Designing a minibinder for a Neobacillus TetR family protein

The binder covers a mostly helical surface on its target, a TetR family transcriptional regulator C-terminal domain-containing protein from Neobacillus. Aromatic rings, leucines and isoleucines share this surface with polar and charged side chains, many of them arginines and lysines.

The target sequence is: MRVPFARFFDYIYENRKFFSILFENKSIETNLFNLIKNLIETRRNNKQKELPKSYVSIDILTASLMGIIIWWIKDGIHYSSEYIANQISLMYK

The starting design, a helical minibinder of 90 residues, is: DDDDDEEEILAFFVEYFRSPLFKRVKDVIVEYYEAKEAGDKDKVRKLIVRIREAIDEIDDLIADDDYTEEEIQVLRFIRNVLKELLKNAA

Structure prediction before any mutation:
């Protein structure tokens, strides 16, 4: 299991009330999507580049993360953050 | 690799959002929502003032030349959240 994913989902869980509030507003949800996408894009642009074949599409990755977070907060909160992080590790491998 | 970049960004997200400033901002946002749901108009009015003060503080930080591009992106996100809450308060 990757430590940063586990730490991220721990943080989401610790602040689940805050995130549930954010996800009630579509504009805020879109802002969070764009933040995550832009941060990934910034990191990829700063690296030694030209490895598009080895990179997952930023849009697909961001949409996947957002979908998991929103589902988890709304319907899946009985699963631990460790369980979620482990499942993501199995998917993205 | 790809996973390392995304993990680094998520770790940055967590570390930045654990700062005392954003801890206070998260608390203000939760309190605002709870006050609105309770119909506590006096508390909502006071929290709107605190939200505006938080926006001003964040605007000052963005104007400061001490932050990385990534830090500025996070600051802008939080400011946009607060502004959206103010739009819905009217």
């Amino acid at each position: 299991m990757r430590v940063p994913f586990a730490r991220f989902f721990d943080y989401i869980y610790e602040n689940r009330k805050f995130f549930s509030i954010l996800f009630e507003n579509k504009s805020i949800e879109t802002n969070l999507f764009n933040l995550i996408k832009n941060l990934i894009e910034t990191r990829r642009n700063n690296k030694q580049k030209e490895l598009p074949k080895s990179y997952v599409s930023i849009d697909i990755l961001t949409a996947s993360l957002m979908g998991i977070i929103i589902w988890w907060i709304k319907d899946g909160i009985h699963y631990s953050s460790e369980y979620i992080a482990n499942q993501i590790s199995l998917m993205y491998k | 690799d790809d996973d390392d970049d995304e993990e680094e960004i998520l770790a940055f997200f967590v570390e930045y959002f654990r700062s005392p400033l954003f801890k206070r901002v998260k608390d203000v946002i939760v309190e605002y929502y709870e006050a609105k749901e309770a119909g506590d108009k006096d508390k909502v009015r006071k929290l709107i003032v605190r939200i505006r003060e938080a926006i001003d503080e964040i605007d000052d930080l963005i104007a400061d030349d001490d932050y990385t591009e990534e830090e500025i992106q996070v600051l802008r996100f939080i400011r946009n959240v607060l502004k959206e809450l103010l739009k819905n308060a009217a």

All structures and binding outcomes described here come from computation, and none is measured. Each design adds mutations to the parent sequence, meaning the best design so far, and replaces it only if superior. Mutated residues always belong to the binder, and the residues they contact belong to the target.

1. What does p.Val30Thr + p.Glu69Tyr + p.Asn80His do to the starting design? Val30 rests on target Lys17 and Phe18, Glu69 grazes Thr42, and Asn80 hydrogen-bonds to Asn31. The design is about level by the score, so the parent sequence stays. His80 hydrogen-bonds to Ser27 and lies against Ile28 and Asn31, and Tyr69 settles on Thr42, but Thr30 only skims the target. Gains on binder helix 4 may offset a looser fit on helix 2.

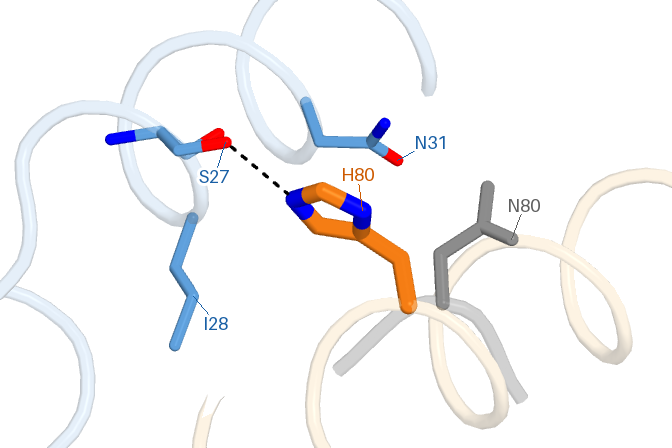
The mutation p.Asn80His near target Ser27, Ile28 and Asn31, with the old side chain gray, the new one orange and target residues blue. Dashes in these pictures mark polar contacts in a single prediction; a bond that most other predictions lack is treated as absent in the text.

2. How does p.Ile9Ala + p.Val30Leu + p.Glu84Arg fare? Ile9, in helix 1, touches target Leu39, Ile40 and Arg43; Val30 touches Lys17 and Phe18; and Glu84, in helix 4, meets Ile28 and hydrogen-bonds to Asn25. This is a better predicted binder and becomes the parent sequence. Ala9 retains Leu39 and Ile40, Leu30 keeps valine's partners, and Arg84 stays on Ile28 while bonding to Ser27. A smaller residue 9 may let helix 1 seat more comfortably, though no single mutation can take the credit.

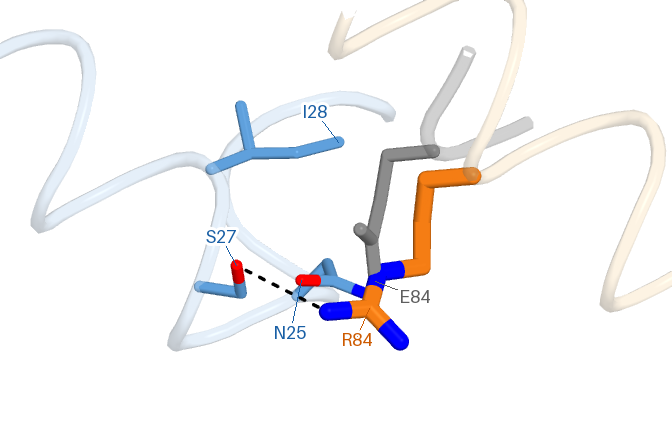
The mutation p.Glu84Arg beside target Asn25, Ser27 and Ile28.

3. What follows from p.Glu8Pro + p.Ile29Val + p.Asn88Asp? Glu8 brushes target Arg43 and Lys47, Ile29 leans on Phe18, and Asn88 just reaches Asn25. The result is inferior by the score. Pro8 contacts Arg43 and the other two keep their partners, while binder Arg84 loses its hydrogen bond to Ser27. Proline, lacking a backbone amide hydrogen, may disturb helix 1, and the shorter valine may cover Phe18 less well.

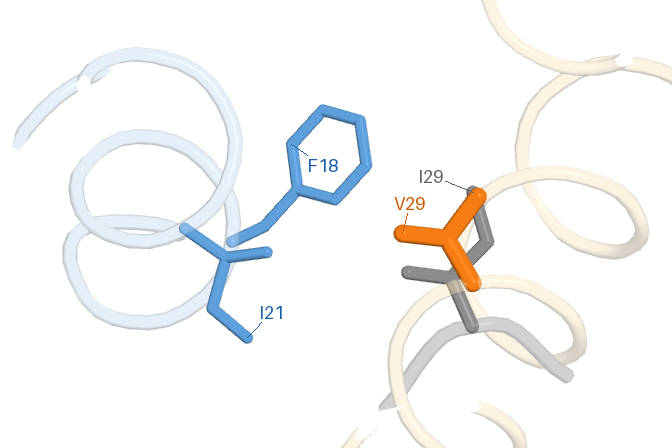
The mutation p.Ile29Val with target Phe18 and Ile21.

4. Where does p.Ala9Ser + p.Arg18Gly + p.Leu30Tyr lead? Ala9 sits against target Leu39 and Ile40, Arg18 lies on Tyr11 and forms a salt bridge with Glu14, and Leu30 covers Lys17 and Phe18. It gives a poorer predicted binder. Ser9 and Tyr30 hydrogen-bond to the backbones of Leu39 and Phe18, respectively, but Gly18 has no lasting contact. The new bonds may not repay the loss of arginine's interactions and the flexibility that glycine brings to a helix.

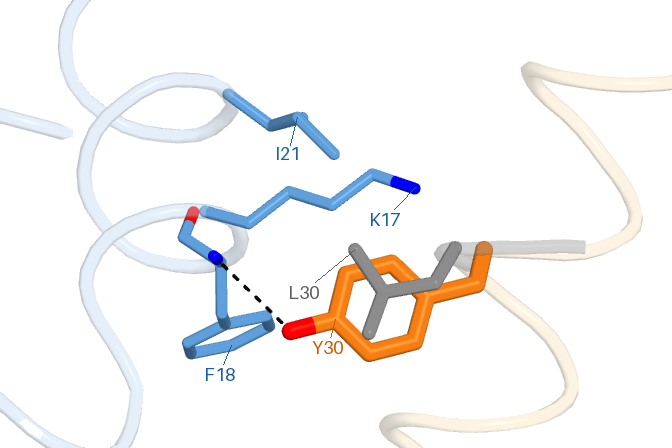
The mutation p.Leu30Tyr near target Lys17, Phe18 and Ile21.

5. What is the effect of p.Leu10Lys + p.Phe13Tyr + p.Glu70Lys? Leu10 touches target Phe5 and Phe8; Phe13 nestles among Phe8, Tyr11, Phe19, Leu32, Leu35 and Leu39; and Glu70 touches Leu39 and Thr42 and pairs with Arg43. The design is far inferior by the score. Lys10 leaves the aromatic rings and lies near the positive Arg7, Tyr13 keeps only Phe8 and Leu39, and Lys70 trades the salt bridge for a hydrogen bond to Thr42. Polar groups in a greasy patch and positive charges near arginines are both plausible causes.

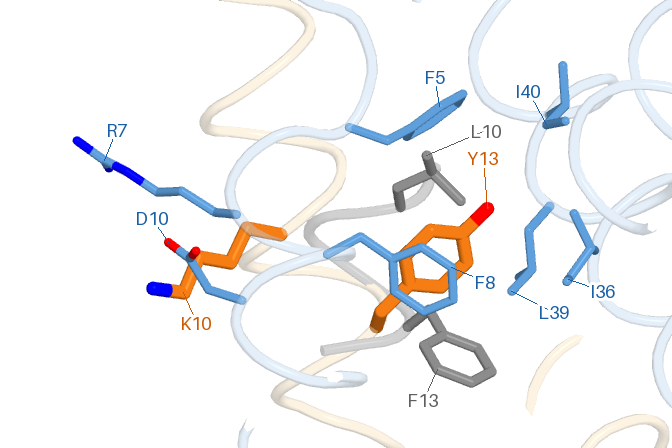
The mutations p.Leu10Lys + p.Phe13Tyr among target Phe5, Arg7, Phe8 and Leu39.

6. How does the target receive p.Asp3Asn + p.Ile29Phe + p.Leu30Arg? Asp3, in a loop, has no stable partner, while Ile29 and Leu30 share target Phe18 and Leu30 also meets Lys17. The predicted binder is poorer. Asn3 reaches Phe5 and Tyr92, and Phe29 spreads over Phe18, Ile21 and Leu22, but Arg30 loses steady contact and binder Arg84 no longer bonds to Ser27. Repulsion from Lys17 may keep the new arginine off the surface that leucine covers.

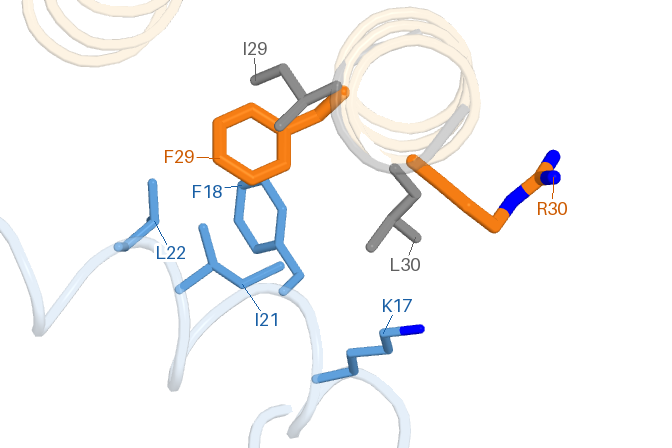
The mutations p.Ile29Phe + p.Leu30Arg with target Lys17, Phe18, Ile21 and Leu22.

7. What happens with p.Phe13Leu + p.Lys26Met? Phe13 occupies the target's cluster of aromatic rings and leucines, and Lys26, in helix 2, lies along Asn15 and Phe18. By the score, little changes, and the parent sequence is kept. Leu13 contacts Leu35, Ile36 and Leu39, Met26 keeps lysine's partners, and binder Leu10 gains Ile36. A smaller hydrophobic residue seems acceptable at position 13, perhaps because the surrounding packing adjusts.

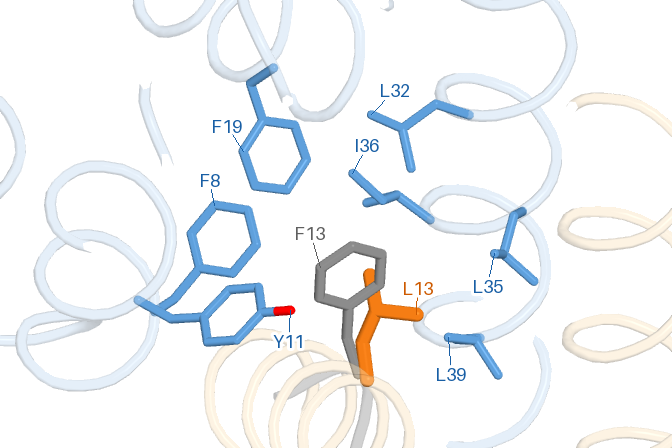
The mutation p.Phe13Leu amid target Phe8, Tyr11, Phe19, Leu32, Leu35, Ile36 and Leu39.

8. How does p.Asp5Pro + p.Glu69Gln compare? Asp5, early in helix 1, touches target Arg43 and Arg44 and forms a salt bridge with Lys47, while Glu69 has no steady contact. The design is superior by the score, and both mutations pass into the parent sequence. Pro5 gives up the salt bridge but touches the same residues and adds Tyr55; Gln69 remains without a partner. Proline often suits the first turn of a helix, so its rigidity and packing are a likely explanation, although it is not tested alone.

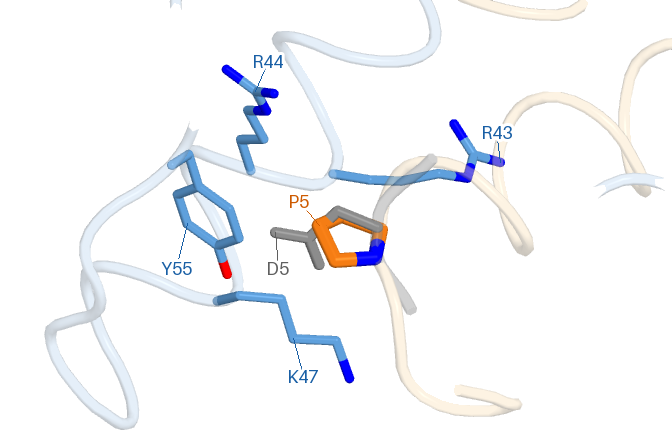
The mutation p.Asp5Pro beside target Arg43, Arg44, Lys47 and Tyr55.

9. What comes of p.Glu6Leu + p.Phe13Leu? Glu6 lies against target Phe5, Ile40 and Leu61 and pairs with Arg44, while Phe13 fills its hydrophobic cluster. This is a comparable predicted binder and is not carried forward. Leu6 holds Phe5 and Ile40, and Leu13 again meets Leu35, Ile36 and Leu39. Binder Leu10 and Phe17 gain target Leu65 and Phe19, respectively, which may compensate for the missing salt bridge and ring.

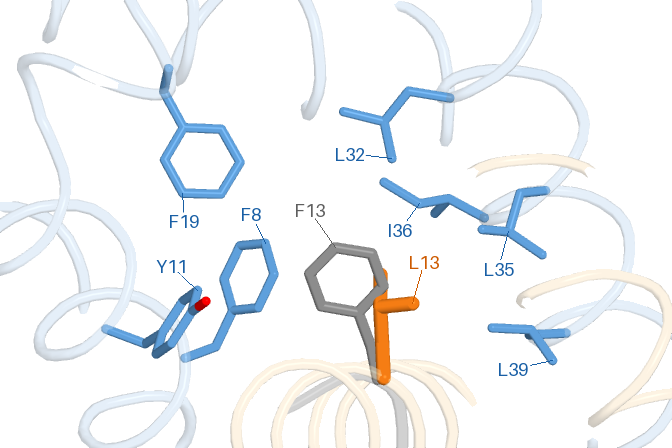
The mutation p.Phe13Leu with target residues including Phe19, Leu35, Ile36 and Leu39.

10. Where does p.Phe13Ile + p.Lys26Glu stand? Phe13 spans the cluster from target Phe8 to Leu39, and Lys26 now hydrogen-bonds to Tyr11 and Asn15 as well as touching Phe18. The design roughly ties with the parent sequence, which stays. Ile13 touches just Ile36 and Leu39, Glu26 keeps only Phe18, and binder Leu10 picks up Ile36. The lysine's hydrogen bonds appear dispensable, possibly because water can satisfy the same groups.

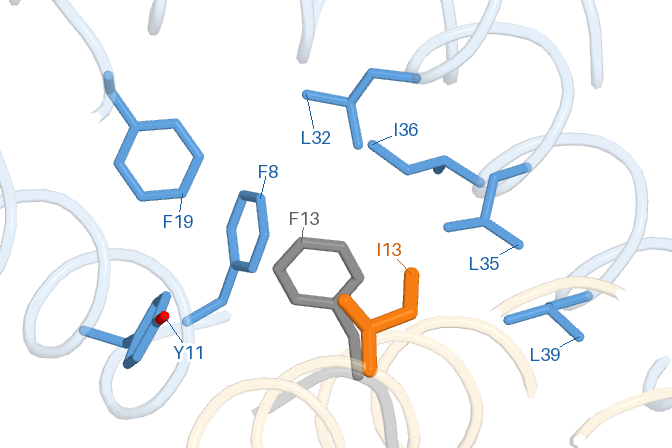
The mutation p.Phe13Ile near target Phe8, Tyr11, Leu35, Ile36 and Leu39.

11. And what of p.Phe13Ile + p.Phe17Ile? Both rings touch target Tyr11 and Leu35, and the backbone of Phe17 hydrogen-bonds to Tyr11. This pairing is a poorer predicted binder. Ile13 is left with Leu39 and Ile17 with Tyr11, without the hydrogen bond. Since Ile13 is tolerated in design 10, the cost probably comes from replacing Phe17, or from removing both neighboring rings at once.

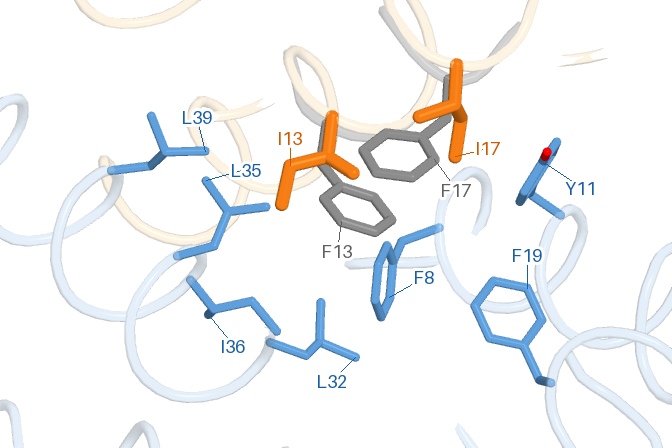
The mutations p.Phe13Ile + p.Phe17Ile among target Phe8, Tyr11, Leu35 and Leu39.

12. What does p.Asp1Asn + p.Glu8Gln bring? In the parent sequence, Asp1 forms a salt bridge with target Arg2, and Glu8 forms one with Lys47. Predicted binding is about the same, and neither mutation is kept. Asn1 has no stable contact, and Gln8 rests on Arg43. These salt bridges probably contribute little, as is common for charge pairs exposed to water.

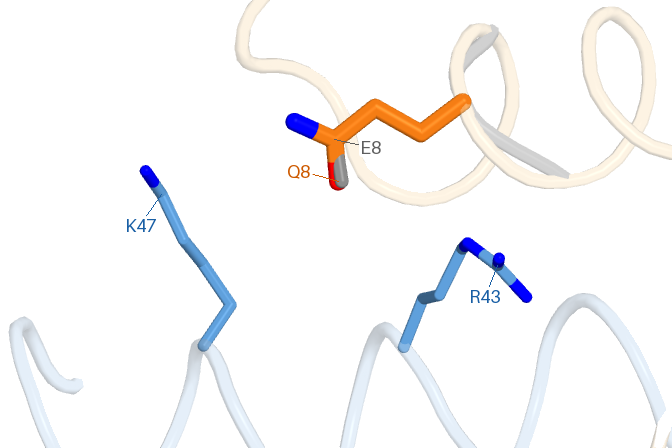
The mutation p.Glu8Gln beside target Arg43 and Lys47.

13. How does p.Glu8Gly + p.Leu30Ile + p.Tyr33His turn out? Glu8 pairs with target Lys47, Leu30 covers Lys17 and Phe18, and Tyr33, further along helix 2, touches Ile21. It comes out roughly even by the score, leaving the parent sequence in place. Gly8 hardly reaches Arg43, but Ile30 adds Ile21 and His33 adds a hydrogen bond to Glu24. Isoleucine preserves the hydrophobic character of position 30, and the gains on helix 2 may balance any cost of glycine.

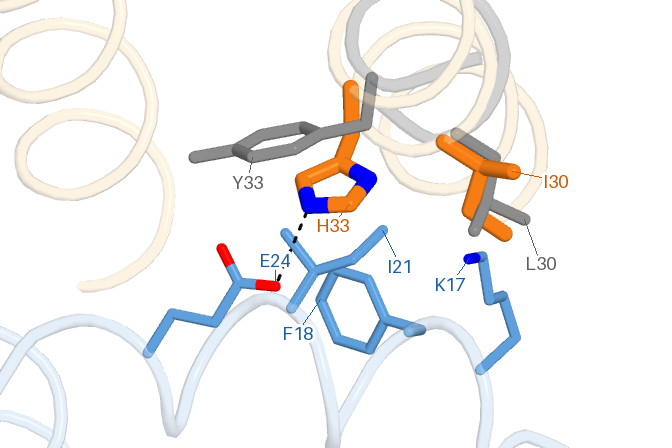
The mutations p.Leu30Ile + p.Tyr33His with target Lys17, Phe18, Ile21 and Glu24.

14. What results from p.Glu6Gln + p.Glu8Leu + p.Glu70Trp? These glutamates form salt bridges with target Arg44, Lys47 and Arg43, respectively. The score marks the design as inferior. Gln6 keeps its packing and hydrogen-bonds to Arg44, Leu8 lies on Arg43, and Trp70 covers Leu39 and Arg43. Other designs tolerate losing the charge at position 6 or 8, so the likely cause is the change at 70 or the combined loss of acids facing this basic patch.

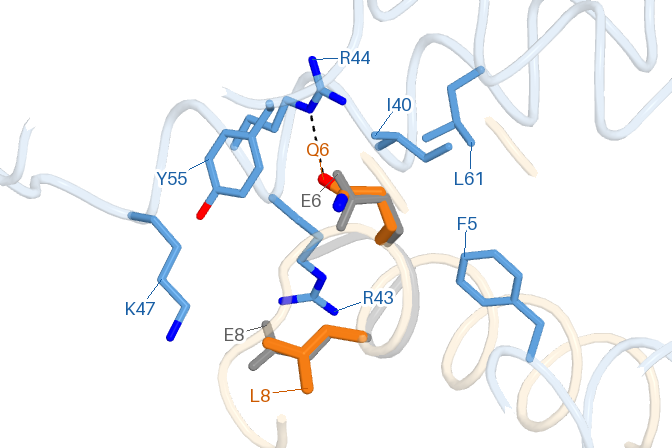
The mutations p.Glu6Gln + p.Glu8Leu near target Phe5, Ile40, Arg43, Arg44 and Lys47.

15. How does p.Tyr33His + p.Arg84Glu measure up? Tyr33 touches target Ile21, while Arg84 lies on Ile28 and hydrogen-bonds to Ser27. The design is a similar predicted binder, so the parent sequence holds. His33 again bonds to Glu24, and Glu84 bonds to Asn25 and Ser27 while keeping Ile28. These uncharged partners seem to accept either charge, which suggests that the gain in design 2 owes more to position 9 or 30.

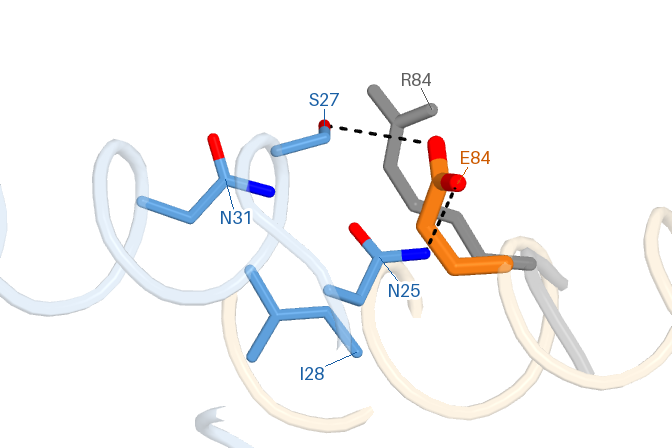
The mutation p.Arg84Glu with target Asn25, Ser27, Ile28 and Asn31.

16. What do we get from p.Tyr33His + p.Glu70Asp + p.Gln73Leu? Tyr33 rests on target Ile21, Glu70 touches Leu39 and Thr42 and pairs with Arg43, and Gln73 skims Leu35 and Asn38. The score is essentially unmoved, and the design is set aside. His33 bonds to Glu24, Leu73 stays marginal, and Asp70 loses Thr42 but keeps Leu39 and the salt bridge. Negative charge may matter more than length at position 70.

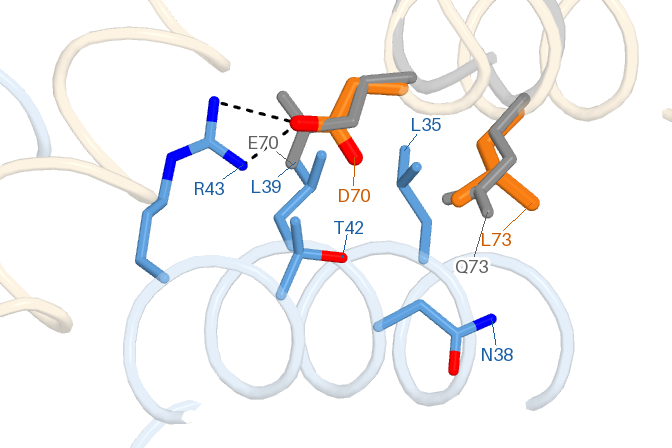
The mutations p.Glu70Asp + p.Gln73Leu beside target Leu35, Asn38, Leu39, Thr42 and Arg43.

17. How does p.Glu8Leu + p.Glu15Asp + p.Lys26Val perform? Glu8 pairs with target Lys47 and Glu15 with Arg7, while Lys26 bonds to Tyr11 and Asn15 and touches Phe18. As a predicted binder it is on a par with the parent sequence, which remains. Leu8 meets Arg43, Asp15 preserves the salt bridge, and Val26 keeps only Phe18. Every residue tried at position 26 touches that ring, which may be all the position needs.

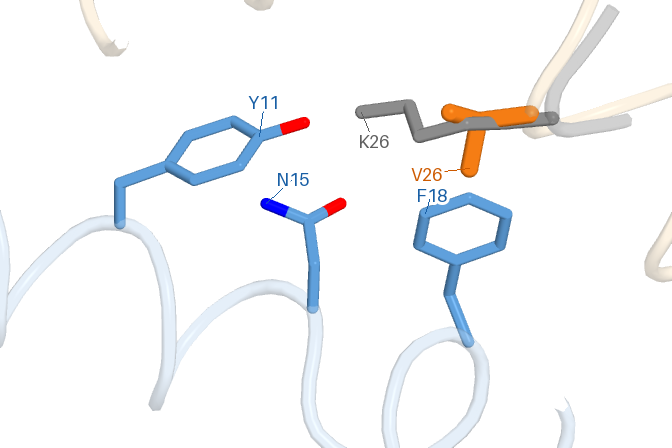
The mutation p.Lys26Val near target Tyr11, Asn15 and Phe18.

18. What does p.Glu7Ile + p.Ala9Glu do? Glu7 touches target Phe5 and hydrogen-bonds to its backbone, and Ala9 tucks against Leu39 and Ile40. The design is a far poorer predicted binder. Ile7 reaches Phe5, Leu61, Leu65 and Tyr92, and Glu9 leaves its hydrophobic partners for salt bridges with Arg43 and Lys47. Meanwhile, binder Pro5 loses Arg43, Arg44 and Lys47. The new contacts look attractive individually, but they appear to come at the price of displacing the start of helix 1.

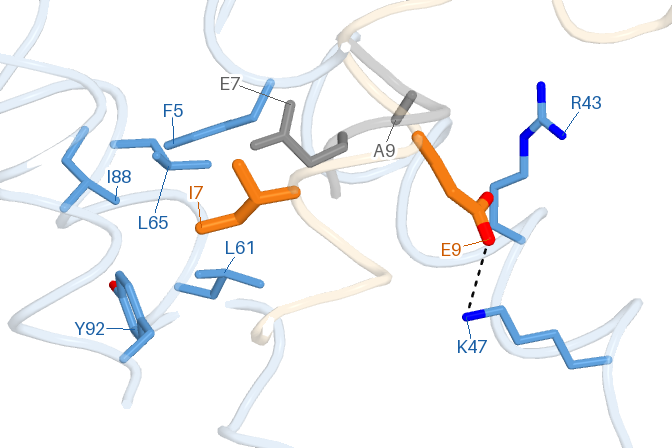
The mutations p.Glu7Ile + p.Ala9Glu, with the old binder laid onto the new pose, near target Phe5, Arg43, Lys47, Leu61, Leu65 and Tyr92.

The best overall is design 8, which carries p.Asp5Pro + p.Ile9Ala + p.Val30Leu + p.Glu69Gln + p.Glu84Arg relative to the start. It is a better predicted binder than the starting design, and its interface is modelled with confidence.

Its sequence is: DDDDPEEEALAFFVEYFRSPLFKRVKDVILEYYEAKEAGDKDKVRKLIVRIREAIDEIDDLIADDDYTQEEIQVLRFIRNVLKRLLKNAA

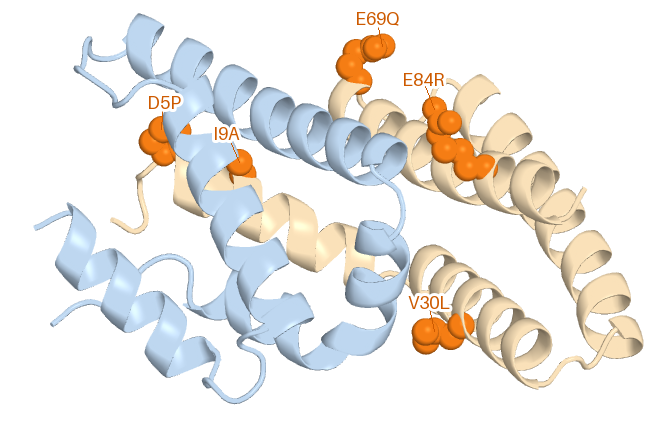
The whole final complex, with the target pale blue, the binder pale orange and the side chains that differ from the start as orange spheres.

Because the mutations come in groups, the preferences of single positions are inferences. The predictions favor a hydrophobic face on binder helix 1: a small alanine at 9 against target Leu39 and Ile40, leucine at 10 against Phe5 and Phe8, and phenylalanines at 13 and 17 around Tyr11 and Leu35. Position 13 also accepts leucine or isoleucine while binder Phe17 remains. Beside the target's Arg43, Arg44 and Lys47, they favor proline at 5 and some negative charge, notably an acid at 70.

On helix 2, the predictions favor isoleucine at 29 and leucine or isoleucine at 30 over target Phe18. On helix 4, binder Phe77 and Val81 cover target Ile28 and nearby leucines, though neither is varied. Binder positions 26, 33 and 84 are permissive. The changes to avoid are those seen in the poorer predicted binders: polar or charged side chains at 9, 10 and 13, positive charge at 30 or 70, proline at 8 or glycine at 18, loss of the rings at both 13 and 17, and removal of the acids at 6, 8 and 70 together.